User: The target is a DUF4326 domain-containing protein from Massilia, with this sequence: MTSTTTPQRVQLSRKKGWRMPPNTISVARPGKWGNPFSVLPELAPGTPAGRYIAMPTVEEAVAAYRLWLQIDPAGQQVAQQAHASLRGHDLACWCRPGTPCHAQVLIDLVNA

The starting design is a 71-residue minibinder: GKEERKKRAKKIIKKELKEIRKKGKKLSAREIYDEAEKRSKKYPKEIRKELFKEGAKALIEFLEEKLEEKQ

Folding the sequences together gives this model.
């Protein structure tokens, strides 16, 4: 079976007029697709402290996520759900194009 | 001075990573991180920063080791 398209990363934007493209799912935090390994943990009022695993660099955060999805019991559960829910969709996150991003990890995982 | 603090920090980091590794064989990534943070609280800011950097490397290594041992 051949796929007619390769799902791509999409950068989320807050600019006036920007809209989520069709067939696109956000994988940004704080949703279940968000990378629990974070350089700058988000803390909103009422958010439990230590929700994220802090990492010194984006590269390390993304590397840890890739491994976590494969071996950590919580990560394996997310990976199974990702196969069911994300296959065939473009995946959106805040990361700048060309930088390491967990969205690419998910794309590679579910469309392999 | 500066060299003395680096030398002391390296010894502390080595000791703490060894202890975390012993516990981490049966721990999730979250539990390993929580253990490292708990153990770091007794140290000055400078040592906590180095433990954070080296701990992240160690966590990735732990996950890699677990993956290699899987099945």
């Amino acid at each position: 079976m051949t796929s007619t398209t390769t799902p791509q990363r999409v950068q989320l934007s807050r600019k006036k007029g920007w809209r989520m493209p069709p067939n696109t799912i956000s994988v940004a935090r704080p949703g279940k697709w968000g990378n629990p390994f974070s350089v700058l943990p988000e803390l909103a009022p009422g958010t439990p402290a230590g929700r994220y695993i802090a990492m010194p660099t984006v590269e390390e955060a993304v590397a840890a996520y890739r491994l976590w999805l494969q071996i950590d019991p919580a990560g394996q559960q997310v990976a199974q759900q990702a196969h069911a829910s994300l296959r065939g969709h473009d995946l959106a996150c805040w990361c700048r194009p060309g930088t390491p991003c967990h969205a690419q990890v998910l794309i590679d995982l579910v469309n392999a | 001075g500066k060299e003395e603090r680096k030398k002391r920090a390296k010894k502390i980091i080595k000791k703490e990573l060894k202890e975390i590794r012993k516990k981490g064989k049966k721990l999730s990534a979250r539990e390993i991180y929580d253990e490292a943070e708990k153990r770091s609280k007794k140290y000055p800011k400078e040592i906590r920063k180095e433990l954070f950097k080296e701990g992240a490397k160690a966590l990735i290594e732990f996950l890699e080791e677990k993956l290699e041992e899987k099945q």

Where does it sit on the target?

Model: The binder's second and third helices cover a site with two parts. One is a mostly loop stretch from target Gly50 to Pro56, and the other is a helical face bearing target Glu60, Ala64, Leu67, Gln70 and Ile71, with Asp72 just beyond. All structures and changes in binding here are computed, not measured.

User: What happens to binding in the L59Y variant?

Model: It likely drops sharply compared with the starting design. Binder Leu59, on helix 3, only grazes target Phe37 and Ile53, yet with tyrosine there the binder cannot be placed reliably. The larger ring and its hydroxyl may not fit this hydrophobic spot.

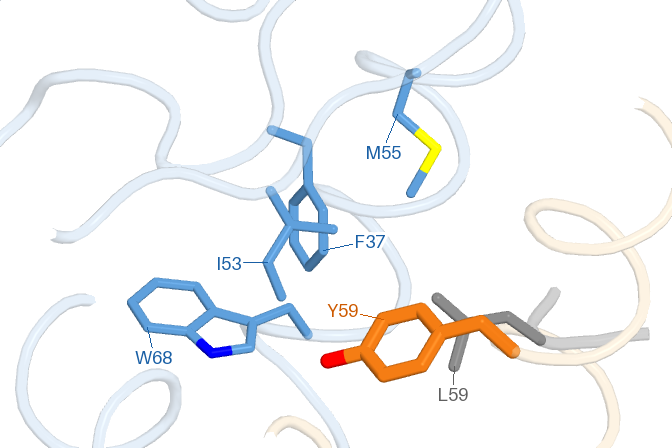
L59Y, with the old side chain in gray, the new one in orange, and target Phe37, Ile53, Met55 and Trp68 in blue. In every panel, a dashed line is a polar contact in that particular model; the text counts only contacts that most of the models share.

User: How does L59V look for binding?

Model: Poor; predicted binding deteriorates greatly. The light contacts with target Phe37 and Ile53 give way to an uncertain binding arrangement. Since both a larger and a smaller residue fare badly, leucine's particular shape probably matters, and it stays.

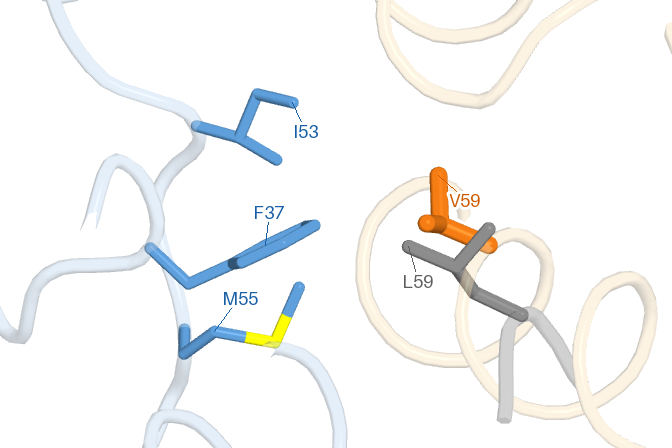
L59V with target Phe37, Ile53 and Met55.

User: Does F52I compromise recognition of the target?

Model: Yes, recognition is predicted to suffer. Binder Phe52, on helix 3, lies against target Ala54, Met55 and Pro56. Isoleucine holds no lasting contact, and binder Ile60 also loses target Met55, although binder Arg30 picks up target Ile53. The shorter side chain apparently cannot cover the loop as the ring does.

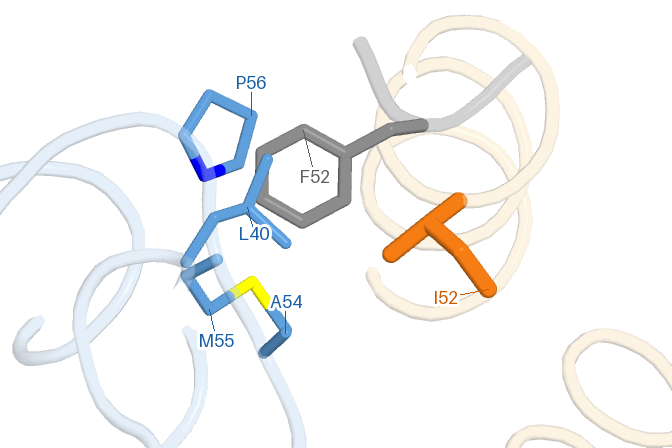
F52I with target Leu40, Ala54, Met55 and Pro56.

User: Evaluate how I60M affects this binder compared with the best design so far.

Model: It probably matches that design, so the edit is not kept. Binder Ile60, on helix 3, touches target Met55, Glu60 and Ala64. Methionine trades target Glu60 for Ala63 and Leu67, while the binder's own Leu67 gains target Ile71. A flexible hydrophobic chain seems to rearrange the packing without improving it.

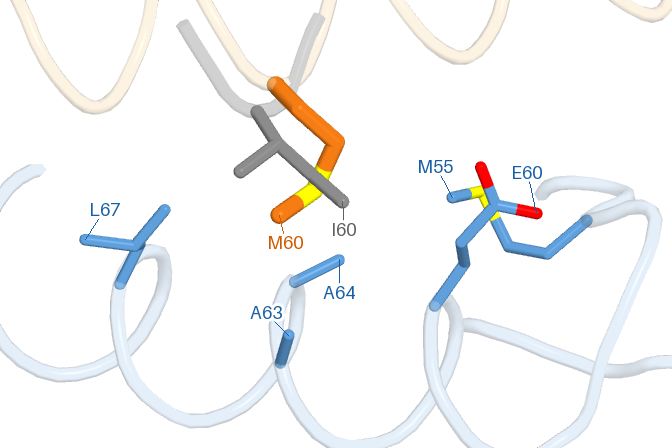
I60M with target Met55, Glu60, Ala63, Ala64 and Leu67.

User: What happens to binding in the L63V variant?

Model: It likely goes far down. Binder Leu63, on helix 3, rests on target Leu67 and Ile71, and the valine variant has no dependable placement on the target. Valine is shorter and less suited to a helix, so it may fail to reach this hydrophobic patch.

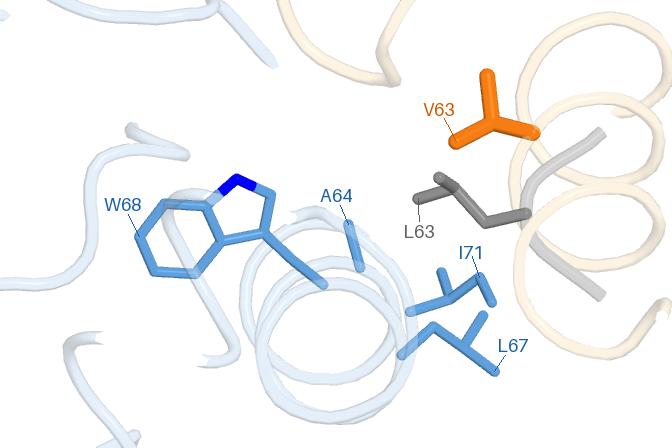
L63V laid onto the earlier design's pose, with target Ala64, Leu67, Trp68 and Ile71.

User: How does F52W look for binding?

Model: Unremarkable, with predicted binding about the same, so phenylalanine stays. Tryptophan keeps the packing on target Ala54, Met55 and Pro56 and adds a hydrogen bond to the Ala54 backbone. Binder Lys53 gains target Pro56, but binder Tyr33 and Leu63 lose their packing on target Ala54 and Ile71, respectively. These shifts may cancel out.

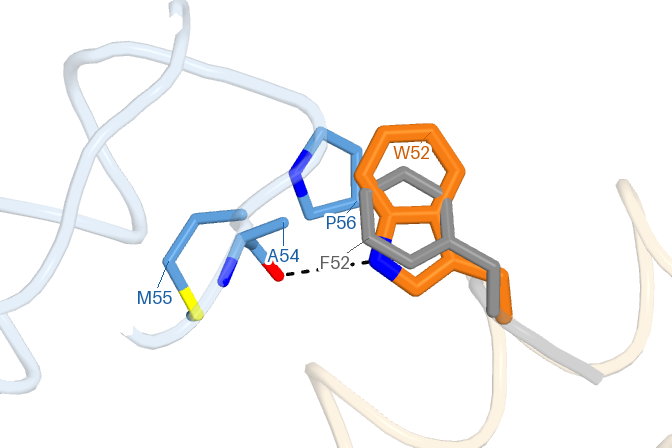
F52W with target Ala54, Met55 and Pro56.

User: Does K70T compromise recognition of the target?

Model: No, recognition is expected to improve, and this becomes the best design so far. Binder Lys70, at the end of helix 3, leans on target Ile71, whereas threonine makes no consistent contact. The contacts do not explain the gain. K70T is carried forward.

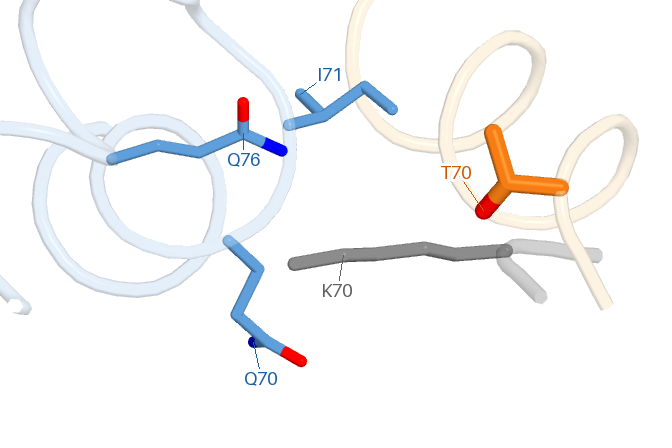
K70T with target Gln70, Ile71 and Gln76.

User: Evaluate Y33W against the best design so far.

Model: It probably underperforms by a wide margin. Binder Tyr33, on helix 2, sits against target Ile53 and Ala54. Tryptophan keeps target Ile53 but exchanges Ala54 for Phe37 and Met55, and binder Arg30 also gains target Ile53. The bulkier ring may sit awkwardly against the loop despite reaching new hydrophobic partners.

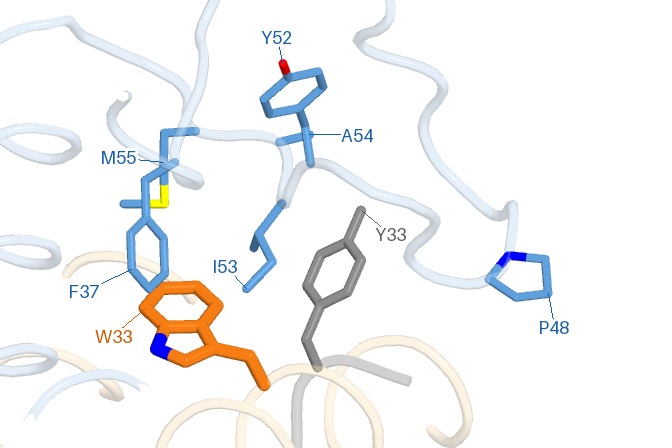
Y33W with target Phe37, Pro48, Tyr52, Ile53, Ala54 and Met55.

User: What happens to binding in the A29R variant?

Model: It likely falls steeply. Binder Ala29, on helix 2, hydrogen-bonds through its backbone to target Asp72. Arginine might seem a natural partner for that aspartate, but no convincing complex emerges. The close backbone approach may leave too little room for a long side chain.

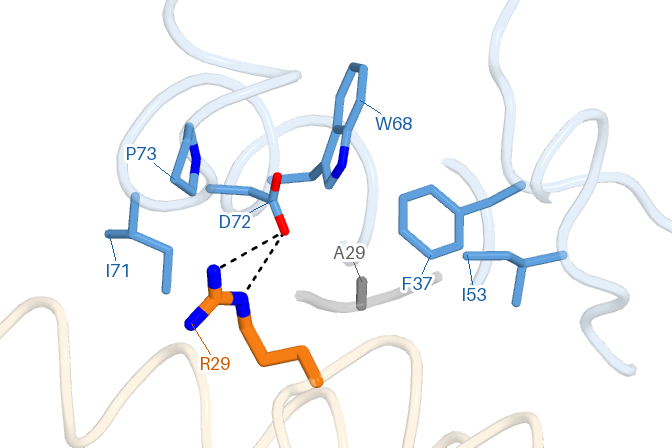
A29R with target Phe37, Ile53, Trp68, Ile71, Asp72 and Pro73.

User: How does E64F look for binding?

Model: Poor; modelled binding weakens. Binder Glu64, on helix 3, contacts target Leu67, and phenylalanine does the same, so the contacts offer no clear reason. Possibly the ring stays partly exposed to water, where glutamate is more comfortable.

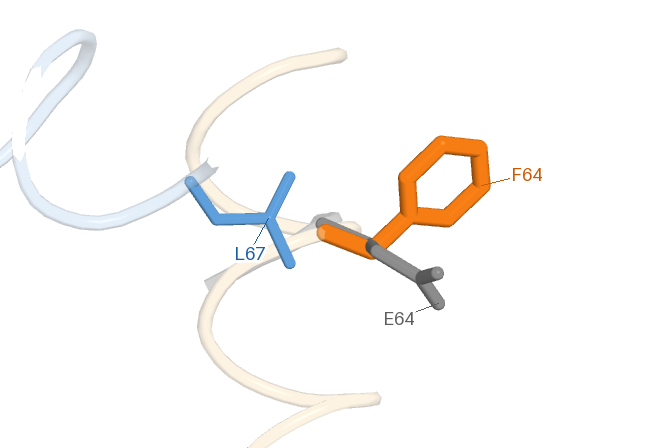
E64F with target Leu67.

User: Does F52V compromise recognition of the target?

Model: Yes, predicted recognition is compromised. In the best design so far, binder Phe52 reaches target Glu42, Ala54, Met55 and Pro56, while valine merely brushes Ala54. Binder Arg30 also loses its hydrogen bond to the target Tyr52 backbone, and binder Ile60 loses target Met55. Together with isoleucine and tryptophan, this suggests the position needs a broad aromatic face.

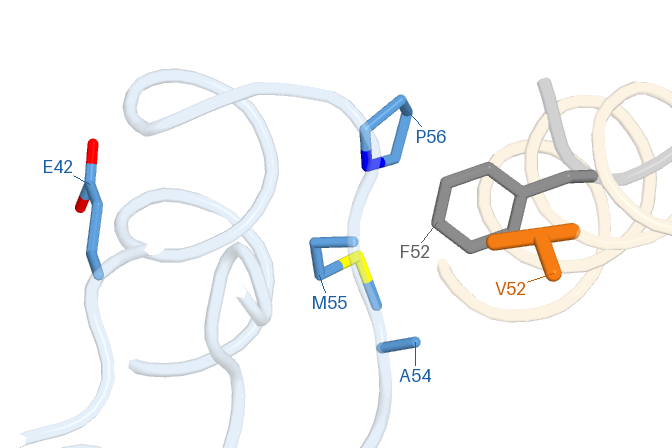
F52V with target Glu42, Ala54, Met55 and Pro56.

User: Evaluate how A56G compares with the best design so far.

Model: It probably performs about equally, and alanine is retained. Binder Ala56, on helix 3, nestles against target Met55 and Pro56. Glycine only skims them, while binder Leu63 gains target Ala64. Either the methyl group contributes little, or nearby packing may make up for it.

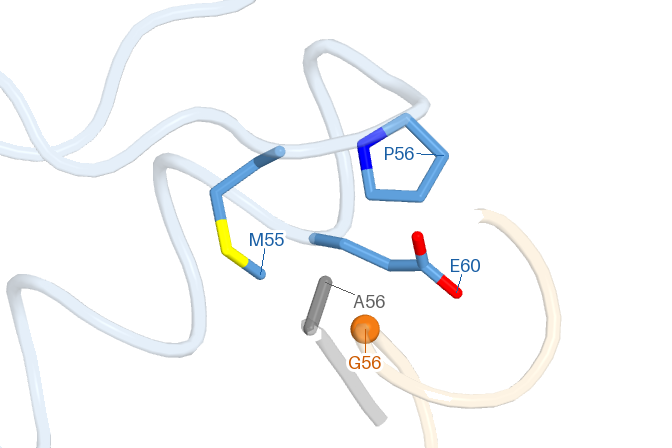
A56G with target Met55, Pro56 and Glu60.

User: What happens to binding in the A29W variant?

Model: It likely goes down a great deal. Alanine allows the backbone hydrogen bond to target Asp72, whereas tryptophan leaves the binder's position uncertain. A charged and an aromatic replacement both fare badly, which points to bulk as the shared problem.

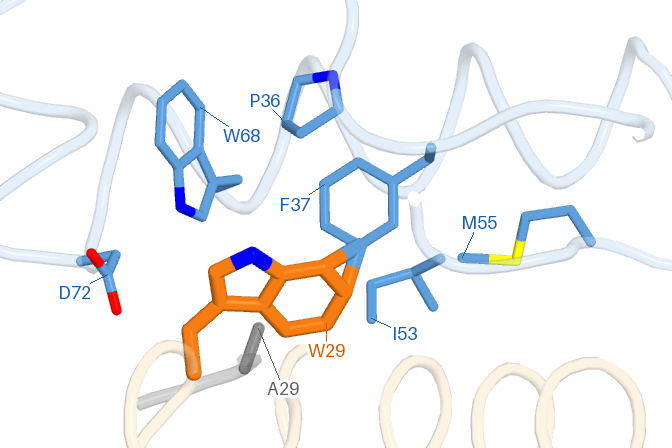
A29W with target Pro36, Phe37, Ile53, Met55, Trp68 and Asp72.

User: How does R30M look for binding?

Model: Unremarkable, with computed binding essentially unchanged, so arginine remains. Binder Arg30, on helix 2, hydrogen-bonds to the backbone of target Arg51 and Tyr52 and lies along Arg51. Methionine gives up those bonds and packs against target Arg51, Tyr52 and Ile53. Nonpolar contact appears able to stand in for the polar links.

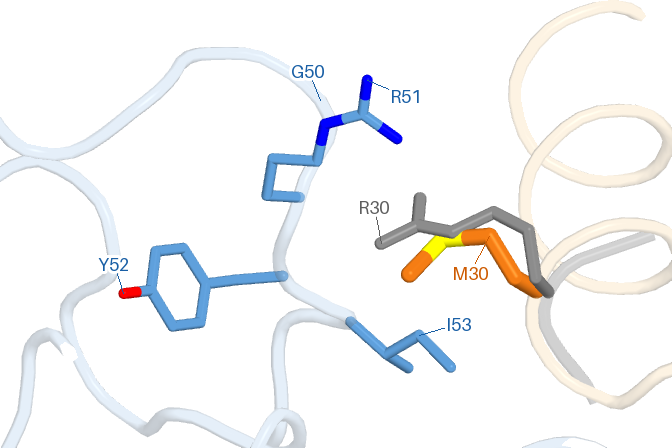
R30M with target Gly50, Arg51, Tyr52 and Ile53.

User: Does E37R compromise recognition of the target?

Model: No, predicted recognition improves, and E37R joins K70T in the best design so far. Neither glutamate nor arginine at this helix 2 position stays in contact with the target, so direct contacts cannot account for it. Reversing the charge might help through longer-range electrostatics or through interactions within the binder.

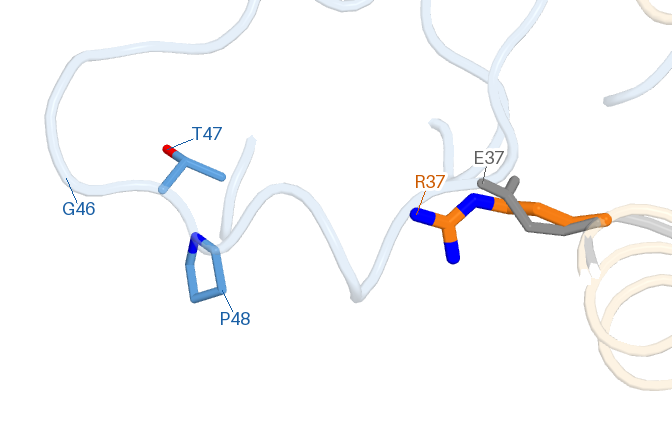
E37R with target Gly46, Thr47 and Pro48.

User: Evaluate how I60N affects this binder compared with the best design so far.

Model: It probably underperforms. Binder Ile60 here packs against target Glu60 and Ala64. Asparagine hydrogen-bonds to the target Glu60 backbone and touches target Ala64 and Leu67. Binder Glu64 also gains a salt bridge with target Arg66, and binder Arg30 meets target Ile53. Since methionine is tolerated, the cost of burying a polar amide may outweigh these additions.

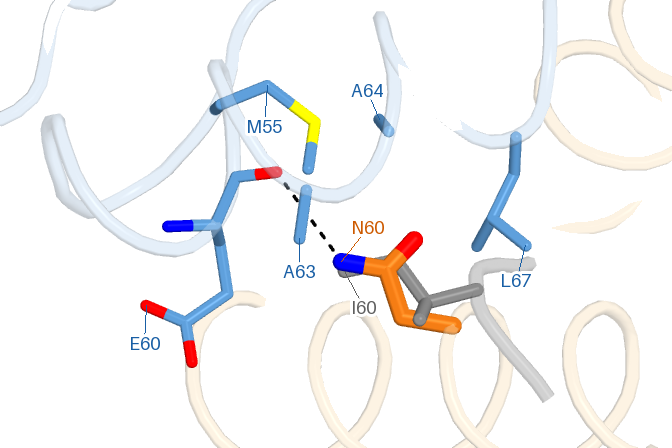
I60N with target Met55, Glu60, Ala63, Ala64 and Leu67.

User: What happens to binding in the L63R variant?

Model: It likely plummets. Binder Leu63 covers target Leu67 and Ile71, and with arginine no trustworthy bound arrangement appears. A charge probably suits this oily patch poorly, and the valine result suggests that hydrophobicity alone is not enough without leucine's reach.

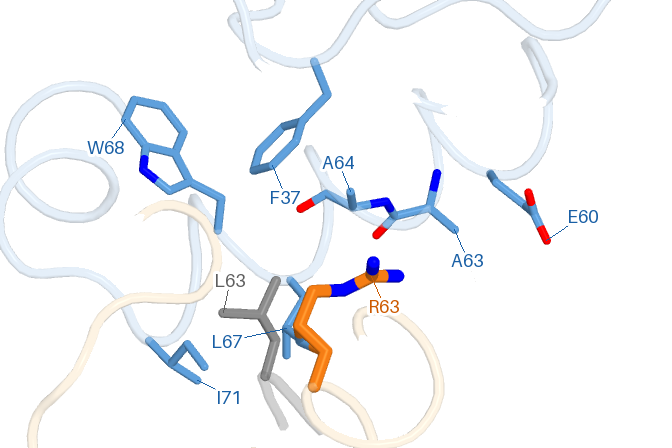
L63R with target Phe37, Glu60, Ala63, Ala64, Leu67, Trp68 and Ile71.

User: Which design is best overall?

Model: The E37R/K70T variant, which is predicted to bind far better than the start and has a confidently modelled interface. Its sequence is: GKEERKKRAKKIIKKELKEIRKKGKKLSAREIYDEARKRSKKYPKEIRKELFKEGAKALIEFLEEKLEETQ

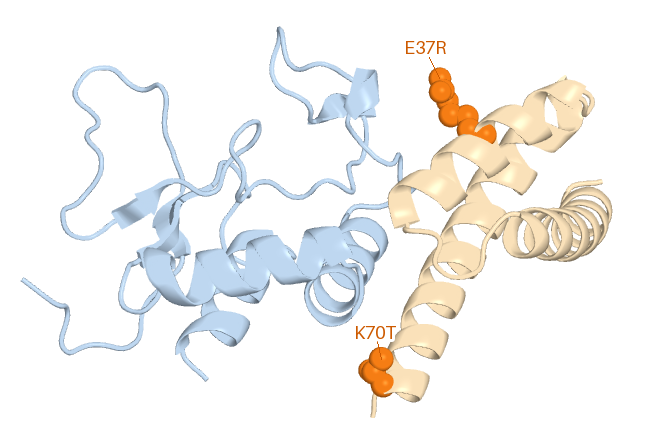
The final complex, with the target in pale blue, the binder in pale orange, and the E37R/K70T side chains as orange spheres.

User: What does this target want from a binder?

Model: The predictions favor closely fitted hydrophobic packing on both parts of the site. Against target Ile53 to Pro56, they favor tyrosine at binder position 33 and an aromatic ring at 52, either phenylalanine or tryptophan. Against the target helix, they favor leucine at binder position 63 and isoleucine or methionine at 60. Binder Leu59 is worth keeping despite its light contacts, as is the small Ala29, whose backbone meets target Asp72.

There is more freedom at binder position 30, which takes arginine or methionine, and at 56, which takes alanine or glycine. The predicted gains come from binder Arg37 and Thr70, neither in steady contact with the target, so positions around the interface deserve attention too.

On the binder, the predictions argue against bulk at 29, tryptophan at 33, shorter branched residues at 52, tyrosine or valine at 59, asparagine at 60, valine or arginine at 63, and phenylalanine in place of Glu64.